# Replacements in a minibinder against an archaeal N-acetyltransferase

The target was ribosomal-protein-alanine N-acetyltransferase from Nitrososphaerota, or possibly one domain of it.

Target sequence: MKIVIRAFRPSDIEDVCRIEKESFKDPWPCYVFTYLHTKNPGSIKVALVNEKLVGYVVFDVEERDGKKVGHILNLAVEQGFRRMGIGRALMEAAISYVKGSGVNEVWLEVRESNTVARKFYLSIGFVEKGRINRYYHDEDAIVMYKEIE

Starting minibinder, 94 residues: SILKKLKKELKNAIFEVNGKEYTFDELQEYIKENPHDDGLDEAFNKIMYRGSYLLEQDVDEKDREEVKEFLESFLSLRFELLDKDFGDYRIILR

The predicted pose of the binder on its target:
Amino acid sequence: MKIVIRAFRPSDIEDVCRIEKESFKDPWPCYVFTYLHTKNPGSIKVALVNEKLVGYVVFDVEERDGKKVGHILNLAVEQGFRRMGIGRALMEAAISYVKGSGVNEVWLEVRESNTVARKFYLSIGFVEKGRINRYYHDEDAIVMYKEIE
Amino acid sequence: SILKKLKKELKNAIFEVNGKEYTFDELQEYIKENPHDDGLDEAFNKIMYRGSYLLEQDVDEKDREEVKEFLESFLSLRFELLDKDFGDYRIILR
């Protein structure tokens, strides 16, 4: 079975929003995805299996201390399609994209309690670098970092 | 222009907020007075989707920038647009 990764299109919004609402207790409003796509068309990648949209990654390049860094903003895979390498494929596409922009490091935040996601990010080369108190309204974030070769 | 096309489509549309119908002009006034009403989500989805859809076409850079600026100005009616605060939505990786 082949995983297809491509850029988000506005017509994908219904499927993306469905997965977002099913995946998170505090989902992004649908228009956030559309706005981020308008701001930077390359900032969202989607994953398809048999022409069904089953996941997405949202990312950006931002400036920190005079240097450009990659920032993973959101990652989700539909519940029935998890542990099939889709999350890894999405992350690899995001990292490859920001690497093409001259970026050599990528950052993300994750709920402290989300041990599954933290282990996943460790498995693809992220390391834990810090903590932000109450980054989520009810929970601290763990800050994770990956250096890109 | 693509912006004129978008504005015409929005002027001809009806927007529903909490079960009540609004014209585009009425919606803009409602947002200014009620920026945090969750009932606005569907109206924002419609506007943002329509603008983004038109930008998927082969449009020149000037038209693209005009539509982008319009959509950002519309979104700002609901959010305070600071460079870092708005453009850097916090990640909720779950």
């Amino acid at each position: 079975m082949k995983i297809v990764i491509r850029a988000f299109r506005p017509s994908d919004i219904e499927d993306v929003c469905r997965i977002e609402k099913e995946s998170f207790k505090d989902p992004w409003p649908c228009y956030v995805f559309t706005y981020l796509h308008t701001k930077n068309p390359g900032s969202i990648k989607v994953a398809l299996v048999n022409e069904k949209l089953v996941g997405y990654v949202v990312f950006d390049v931002e400036e920190r201390d005079g240097k450009k860094v990659g920032h993973i903003l959101n990652l989700a895979v539909e519940q029935g399609f998890r542990r099939m390498g889709i999350g890894r494929a999405l992350m690899e596409a995001a990292i490859s994209y920001v690497k093409g922009s001259g970026v050599n490091e990528v950052w993300l935040e994750v709920r402290e309690s989300n041990t599954v996601a933290r282990k996943f990010y460790l498995s693809i080369g992220f390391v834990e670098k810090g903590r932000i108190n109450r980054y989520y309204h009810d929970e601290d974030a763990i800050v994770m970092y990956k250096e890109i070769e | 222009s693509i912006l004129k096309k978008l504005k015409k489509e929005l002027k001809n549309a009806i927007f529903e907020v909490n079960g009540k119908e609004y014209t585009f002009d009425e919606l803009q006034e409602y947002i200014k007075e009620n920026p945090h009403d969750d009932g606005l989500d569907e109206a924002f989805n419609k506007i943002m989707y329509r603008g983004s859809y038109l930008l998927e076409q082969d449009v020149d850079e000037k038209d693209r920038e005009e539509v982008k600026e319009f959509l950002e100005s519309f979104l700002s009616l609901r959010f305070e647009l600071l460079d870092k605060d708005f453009g850097d939505y916090r990640i909720i990786l779950r």

The site centred on a target helix bearing Y31, T34, Y35, T38 and K39, flanked by a patch at P10 and I13 and by loops around D26 and Y135. Binder helices 3 and 4 covered the central helix and the patch, while helix 5 reached the loops.

All structures and binding effects here were computed, and none was measured experimentally. Each mutant was compared with the best design so far, called the parent sequence.

## N45D/Y49A/S52A

Binder N45 hydrogen-bonded to the backbone of target Y31, Y49 lay against target P10 and I13, and S52 also met P10. Predicted affinity was essentially unchanged, and the parent sequence was kept. The mutant could not be placed reliably, leaving its contacts unknown.

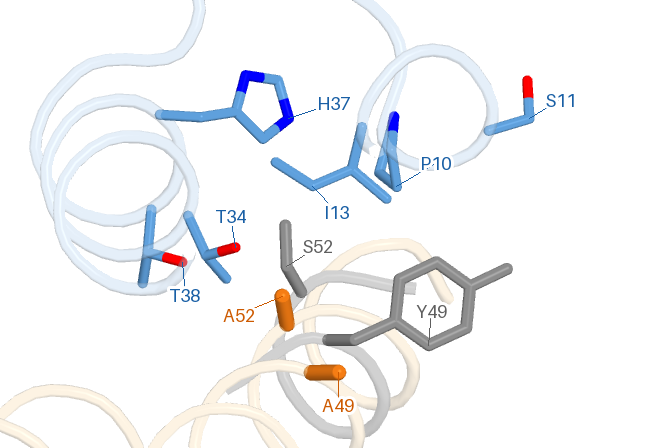
Y49A and S52A near target P10 and I13, with old side chains gray, new ones orange and target residues blue. These views use one predicted model apiece and draw its polar contacts as dashes; the text follows the consensus of the predictions, so the two can differ.

## N45M/F79Y/R90D

Binder N45 and F79 both engaged target Y31, and R90 rested on target Y135. Predicted affinity decreased. With no dependable pose, the loss could not be traced to any one replacement.

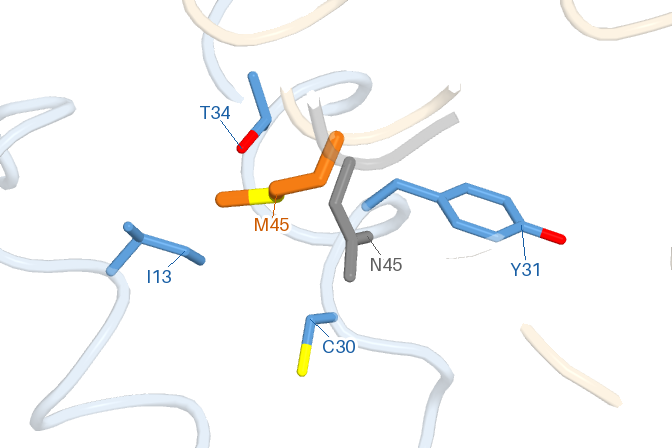
N45M beside target C30, Y31 and T34.

## N45I/F79M/I92R

The same partners of target Y31 were replaced along with binder I92, which touched target D26 and Y136. By the model, this mutant was less likely to bind, and its placement was uncertain. Like methionine, isoleucine cannot form a side-chain hydrogen bond as asparagine does, which may have contributed.

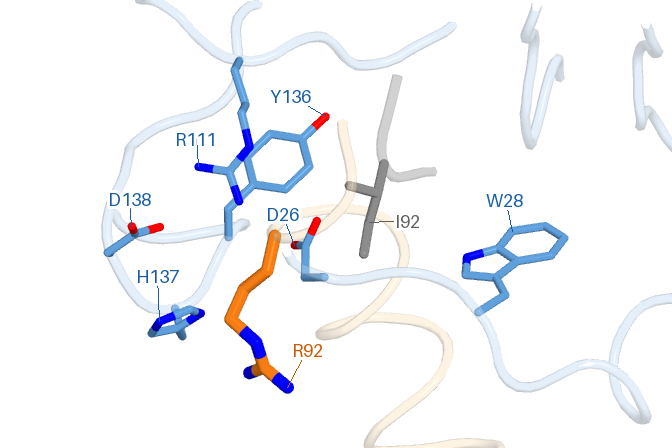
I92R laid onto the parent pose, near target D26, W28 and Y136.

## D41Y/K84R/F86L

Binder D41 grazed target Y31, loop residue K84 grazed target E62, and F86 had no consistent partner. The replacements were predicted to destabilize the complex. No reliable pose emerged, and those sparse contacts offered no explanation.

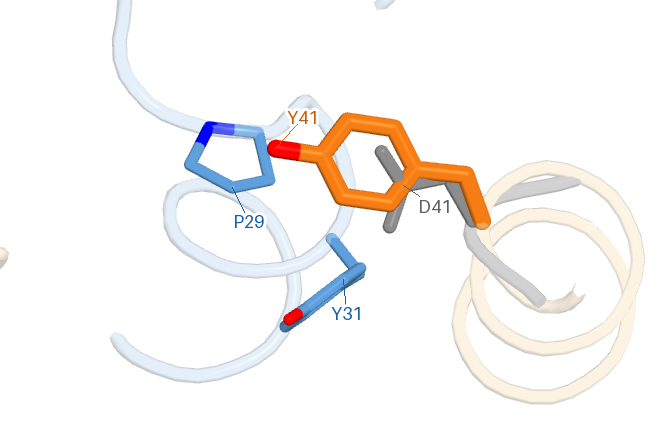
D41Y beside target P29 and Y31.

## Y53S

Y53, in binder helix 3, only brushed target P10. Predicted affinity increased, and Y53S was carried forward. Serine also brushed P10, but the binder shifted, and its M48, I92 and L93 lost contact with target T34, Y136 and N74, respectively. Removing a bulky ring may have let it settle differently, although the contacts did not explain the gain.

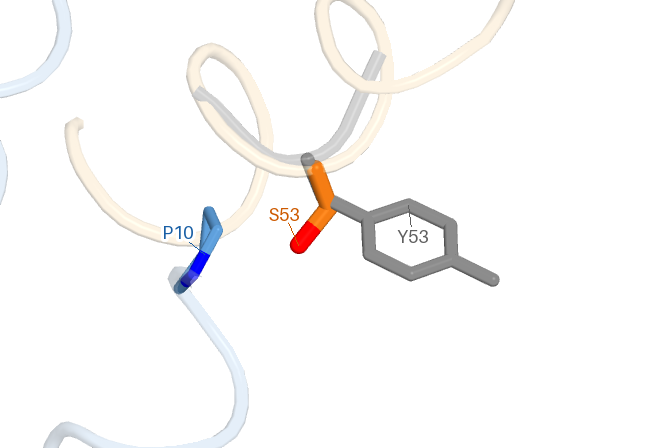
Y53S next to target P10.

## D41L/E72Q/R90I

Binder D41 skimmed target Y31, E72 leaned on target Y35, and R90 lay along target Y135 and Y136. Predicted affinity decreased sharply. Each replacement removed a charge, but without a trustworthy pose the cause remained open.

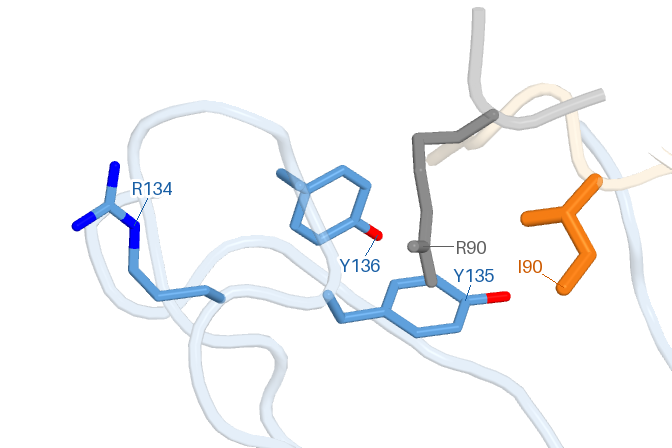
R90I laid onto the parent pose, near target R134, Y135 and Y136.

## R90K

Binder R90, the helix 5 partner of target Y135 and Y136, was replaced alone. The mutant was about as likely to bind, by the model, and was not retained. Lysine held no steady contact, while in a shifted pose binder I92, L93 and R94 gained target Y135, L73 and D26, respectively, perhaps compensating.

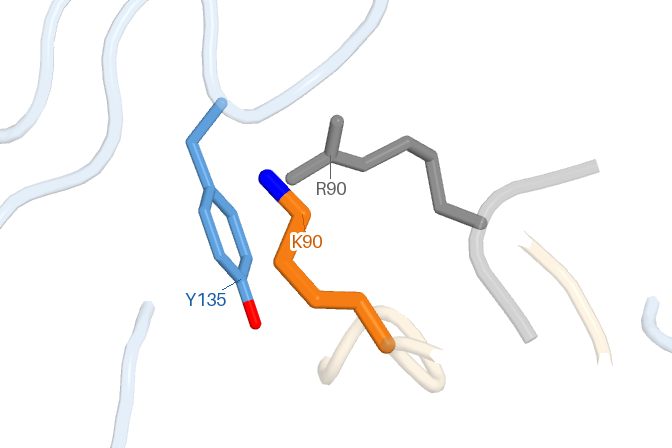
R90K near target Y135, with the old binder laid onto the new pose.

## E56D/K68E/L75P

Binder E56 touched target P10 and hydrogen-bonded to target H37. In helix 4, K68 met target T38 and K39, and L75 met target Y31 and Y35. The mutant was predicted to destabilize the complex severely and had no well-defined pose. Proline may have disrupted the helix, though the shorter acid or reversed charge could also have mattered.

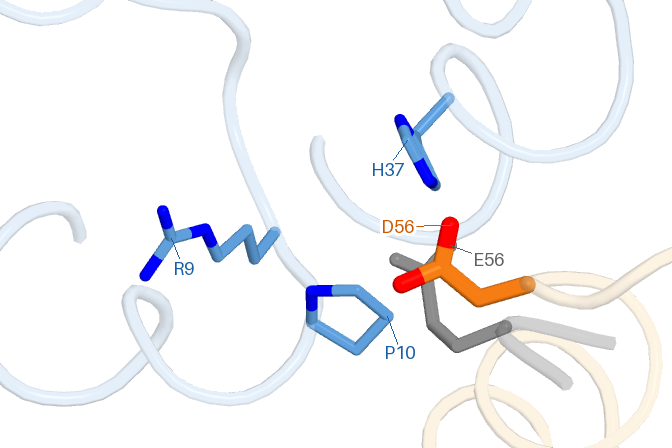
E56D near target R9, P10 and H37.

## F79W

In the parent sequence, F79 of helix 4 had no persistent target contact. The modelled interface deteriorated. Tryptophan just reached target Y31, and binder M48 regained target T34, so the contacts did not account for the decline.

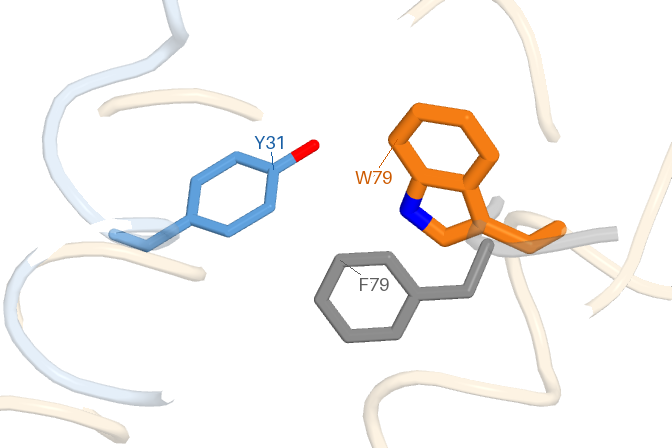
F79W near target Y31, with the old binder laid onto the new pose.

## M48F/F70L/R90L

Binder M48 sat against target Y31, F70 had no regular target partner, and R90 contacted target Y135 and Y136. The modelled interface improved, and all three replacements entered the parent sequence. F48 touched both target Y31 and Y35, L90 moved to target V32, and L70 remained uninvolved. Aromatic packing between the tyrosines and a nonpolar partner for valine were plausible reasons, but neither was tested alone.

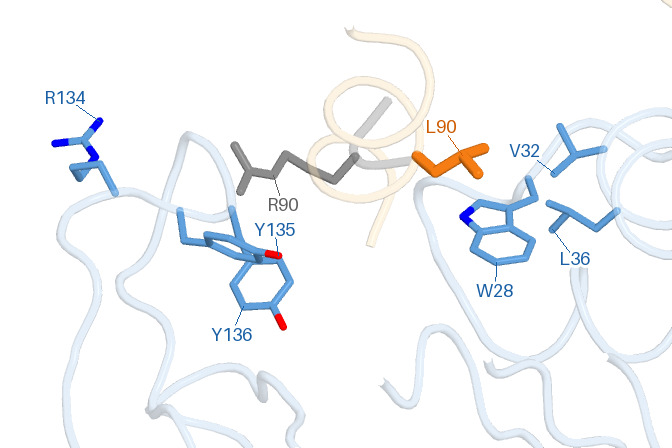
R90L among target W28, V32, L36 and Y135.

## D41T/E72S/L90I

Binder D41 lightly touched target P29 and Y31, E72 packed against and hydrogen-bonded to target Y35, and L90 met target V32. Predicted affinity decreased. In a shifted pose, T41 lay against target Y31 and I90 against target W28 and V32, but S72 scarcely reached Y35. Serine was probably too short to keep the hydrogen bond, a loss that may have outweighed the added packing.

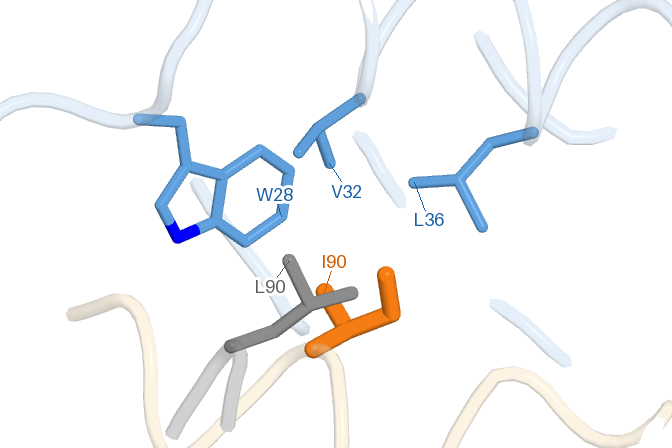
L90I beside target W28, V32 and L36.

## Y49K/L55F/L75V

Binder Y49 covered target P10 and I13, L55 grazed target T38, and L75 rested on target Y35. The model made this mutant less likely to bind. K49 formed a salt bridge with target E14, while F55 and V75 kept the old partners. As the binder shifted, its N45 and F48 gained target C30 and T34, but its hydrogen bonds to target H37 and Y35 broke. The ion pair may have been a poor exchange for these bonds and the tyrosine's nonpolar packing.

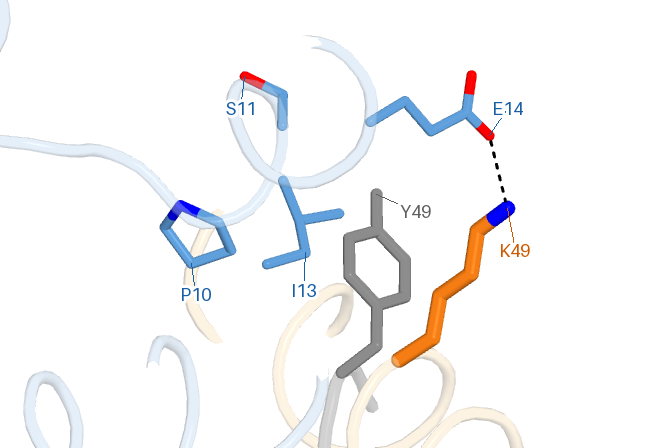
Y49K near target P10, I13 and E14.

## L71M

L71, in binder helix 4, was in contact with target T38. Predicted affinity increased greatly, and L71M joined the parent sequence. Methionine reached both target Y35 and T38. The pose shifted, bringing binder F48 onto target T34 and R64 onto target P41, while binder E56 lost its bond to target H37 and K68 left target T38. The longer, unbranched side chain probably fitted along the target helix better than leucine.

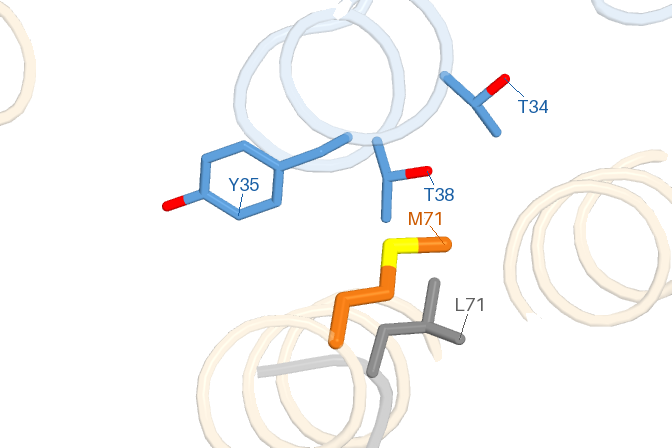
L71M against target T34, Y35 and T38.

## H36K/N45D/I92K

Binder H36, in a loop, and I92 lacked stable target contacts, while N45 bonded to the backbone of target Y31. Predicted affinity held level, and the parent sequence stayed. D45 preserved the bond, K36 found no partner, K92 brushed target Y135 and H137, and binder F86 gained target V32. The lysines seemed too peripheral to matter.

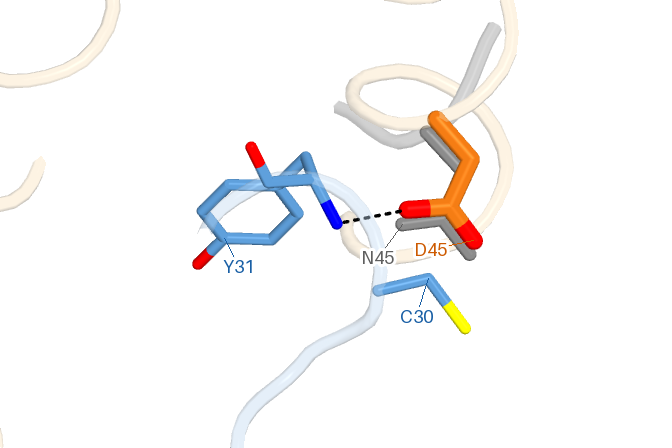
N45D beside target C30 and Y31.

## R64F

R64, in binder helix 4, hydrogen-bonded to the backbone of target T38 and K39 and pressed against T38 and P41. Its replacement was predicted to destabilize the complex. Phenylalanine only skimmed target T38 and P41. The likely cost was arginine's ability to donate hydrogen bonds to carbonyls at the end of the target helix.

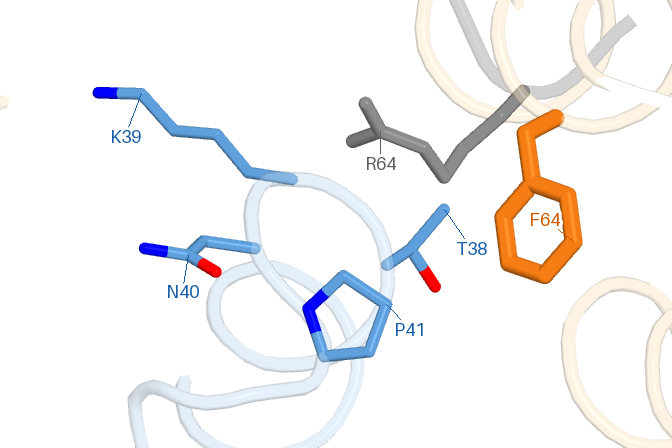
R64F near target T38, K39 and P41.

## N45D/E69N/E80Q

Binder N45 was bonded to the backbone of target Y31, whereas E69 and E80 made no lasting target contact. The modelled interface was about as good as before, and the mutant was set aside. D45 kept the bond and also packed against Y31, suggesting that either small polar residue served. N69 and Q80 stayed unengaged.

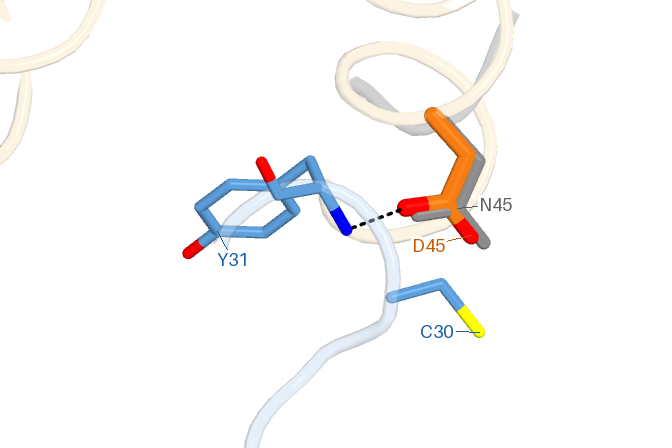
N45D with target C30 and Y31.

## L55A

L55, in binder helix 3, made marginal contact with target T38. Predicted affinity hardly moved, so the parent sequence stood. Alanine remained marginal. Binder S52 took over target T34 from F48, and E56 regained its bond to target H37. The bulk of leucine appeared dispensable here.

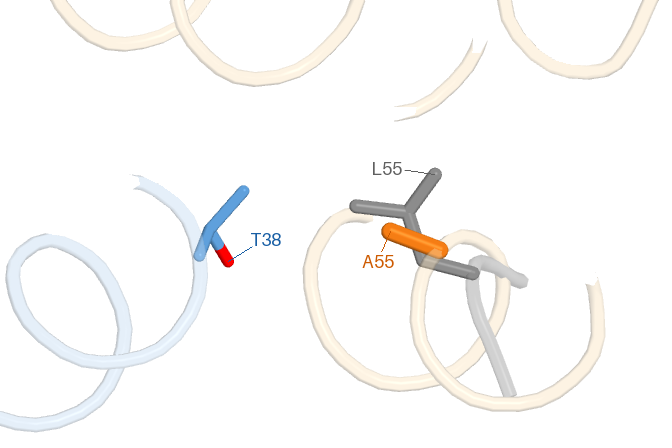
L55A next to target T38.

## The final design and what the target wants

The best design came from the L71M mutant and carried M48F/Y53S/F70L/L71M/R90L. Its predicted affinity was far above that of the start, and its interface was modelled with confidence.

Final sequence: SILKKLKKELKNAIFEVNGKEYTFDELQEYIKENPHDDGLDEAFNKIFYRGSSLLEQDVDEKDREEVKELMESFLSLRFELLDKDFGDYLIILR

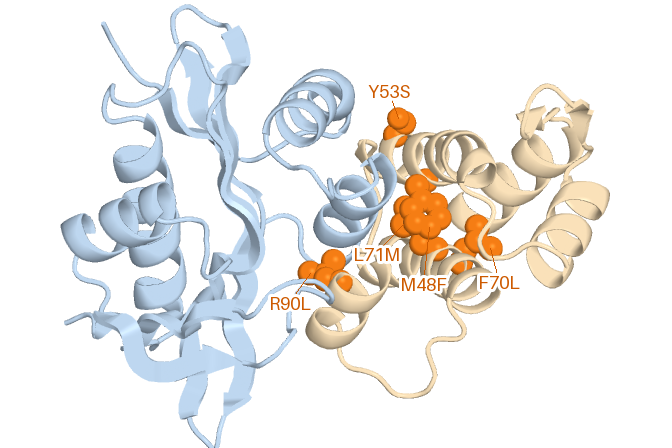
The final complex, with the target pale blue, the binder pale orange and side chains that differ from the start as orange spheres.

The predictions favored a binder that surrounded target Y31 and Y35 with aromatic and aliphatic side chains, here F44, F48, M71, L75 and F86. The clearest single gain came from a flexible methionine at binder position 71, spanning target Y35 and T38. Serine was preferred to tyrosine at position 53. Binder F48 and L90, the latter ending up against target W28, were supported only as part of a group.

Around this core, the favored design offered hydrogen bonds: from R64 to the backbone of target T38 and K39, from E72 to target Y35, and from R78 and N45 to target Y31, with aspartate also tolerated at 45. Binder Y49 covered the nonpolar patch at target P10 and I13.

The predictions disfavored phenylalanine at binder position 64 and tryptophan at 79. Less certainly, because other replacements came with them, they also argued against proline in helix 4, a short side chain at 72, lysine at 49 and nonpolar residues at 45.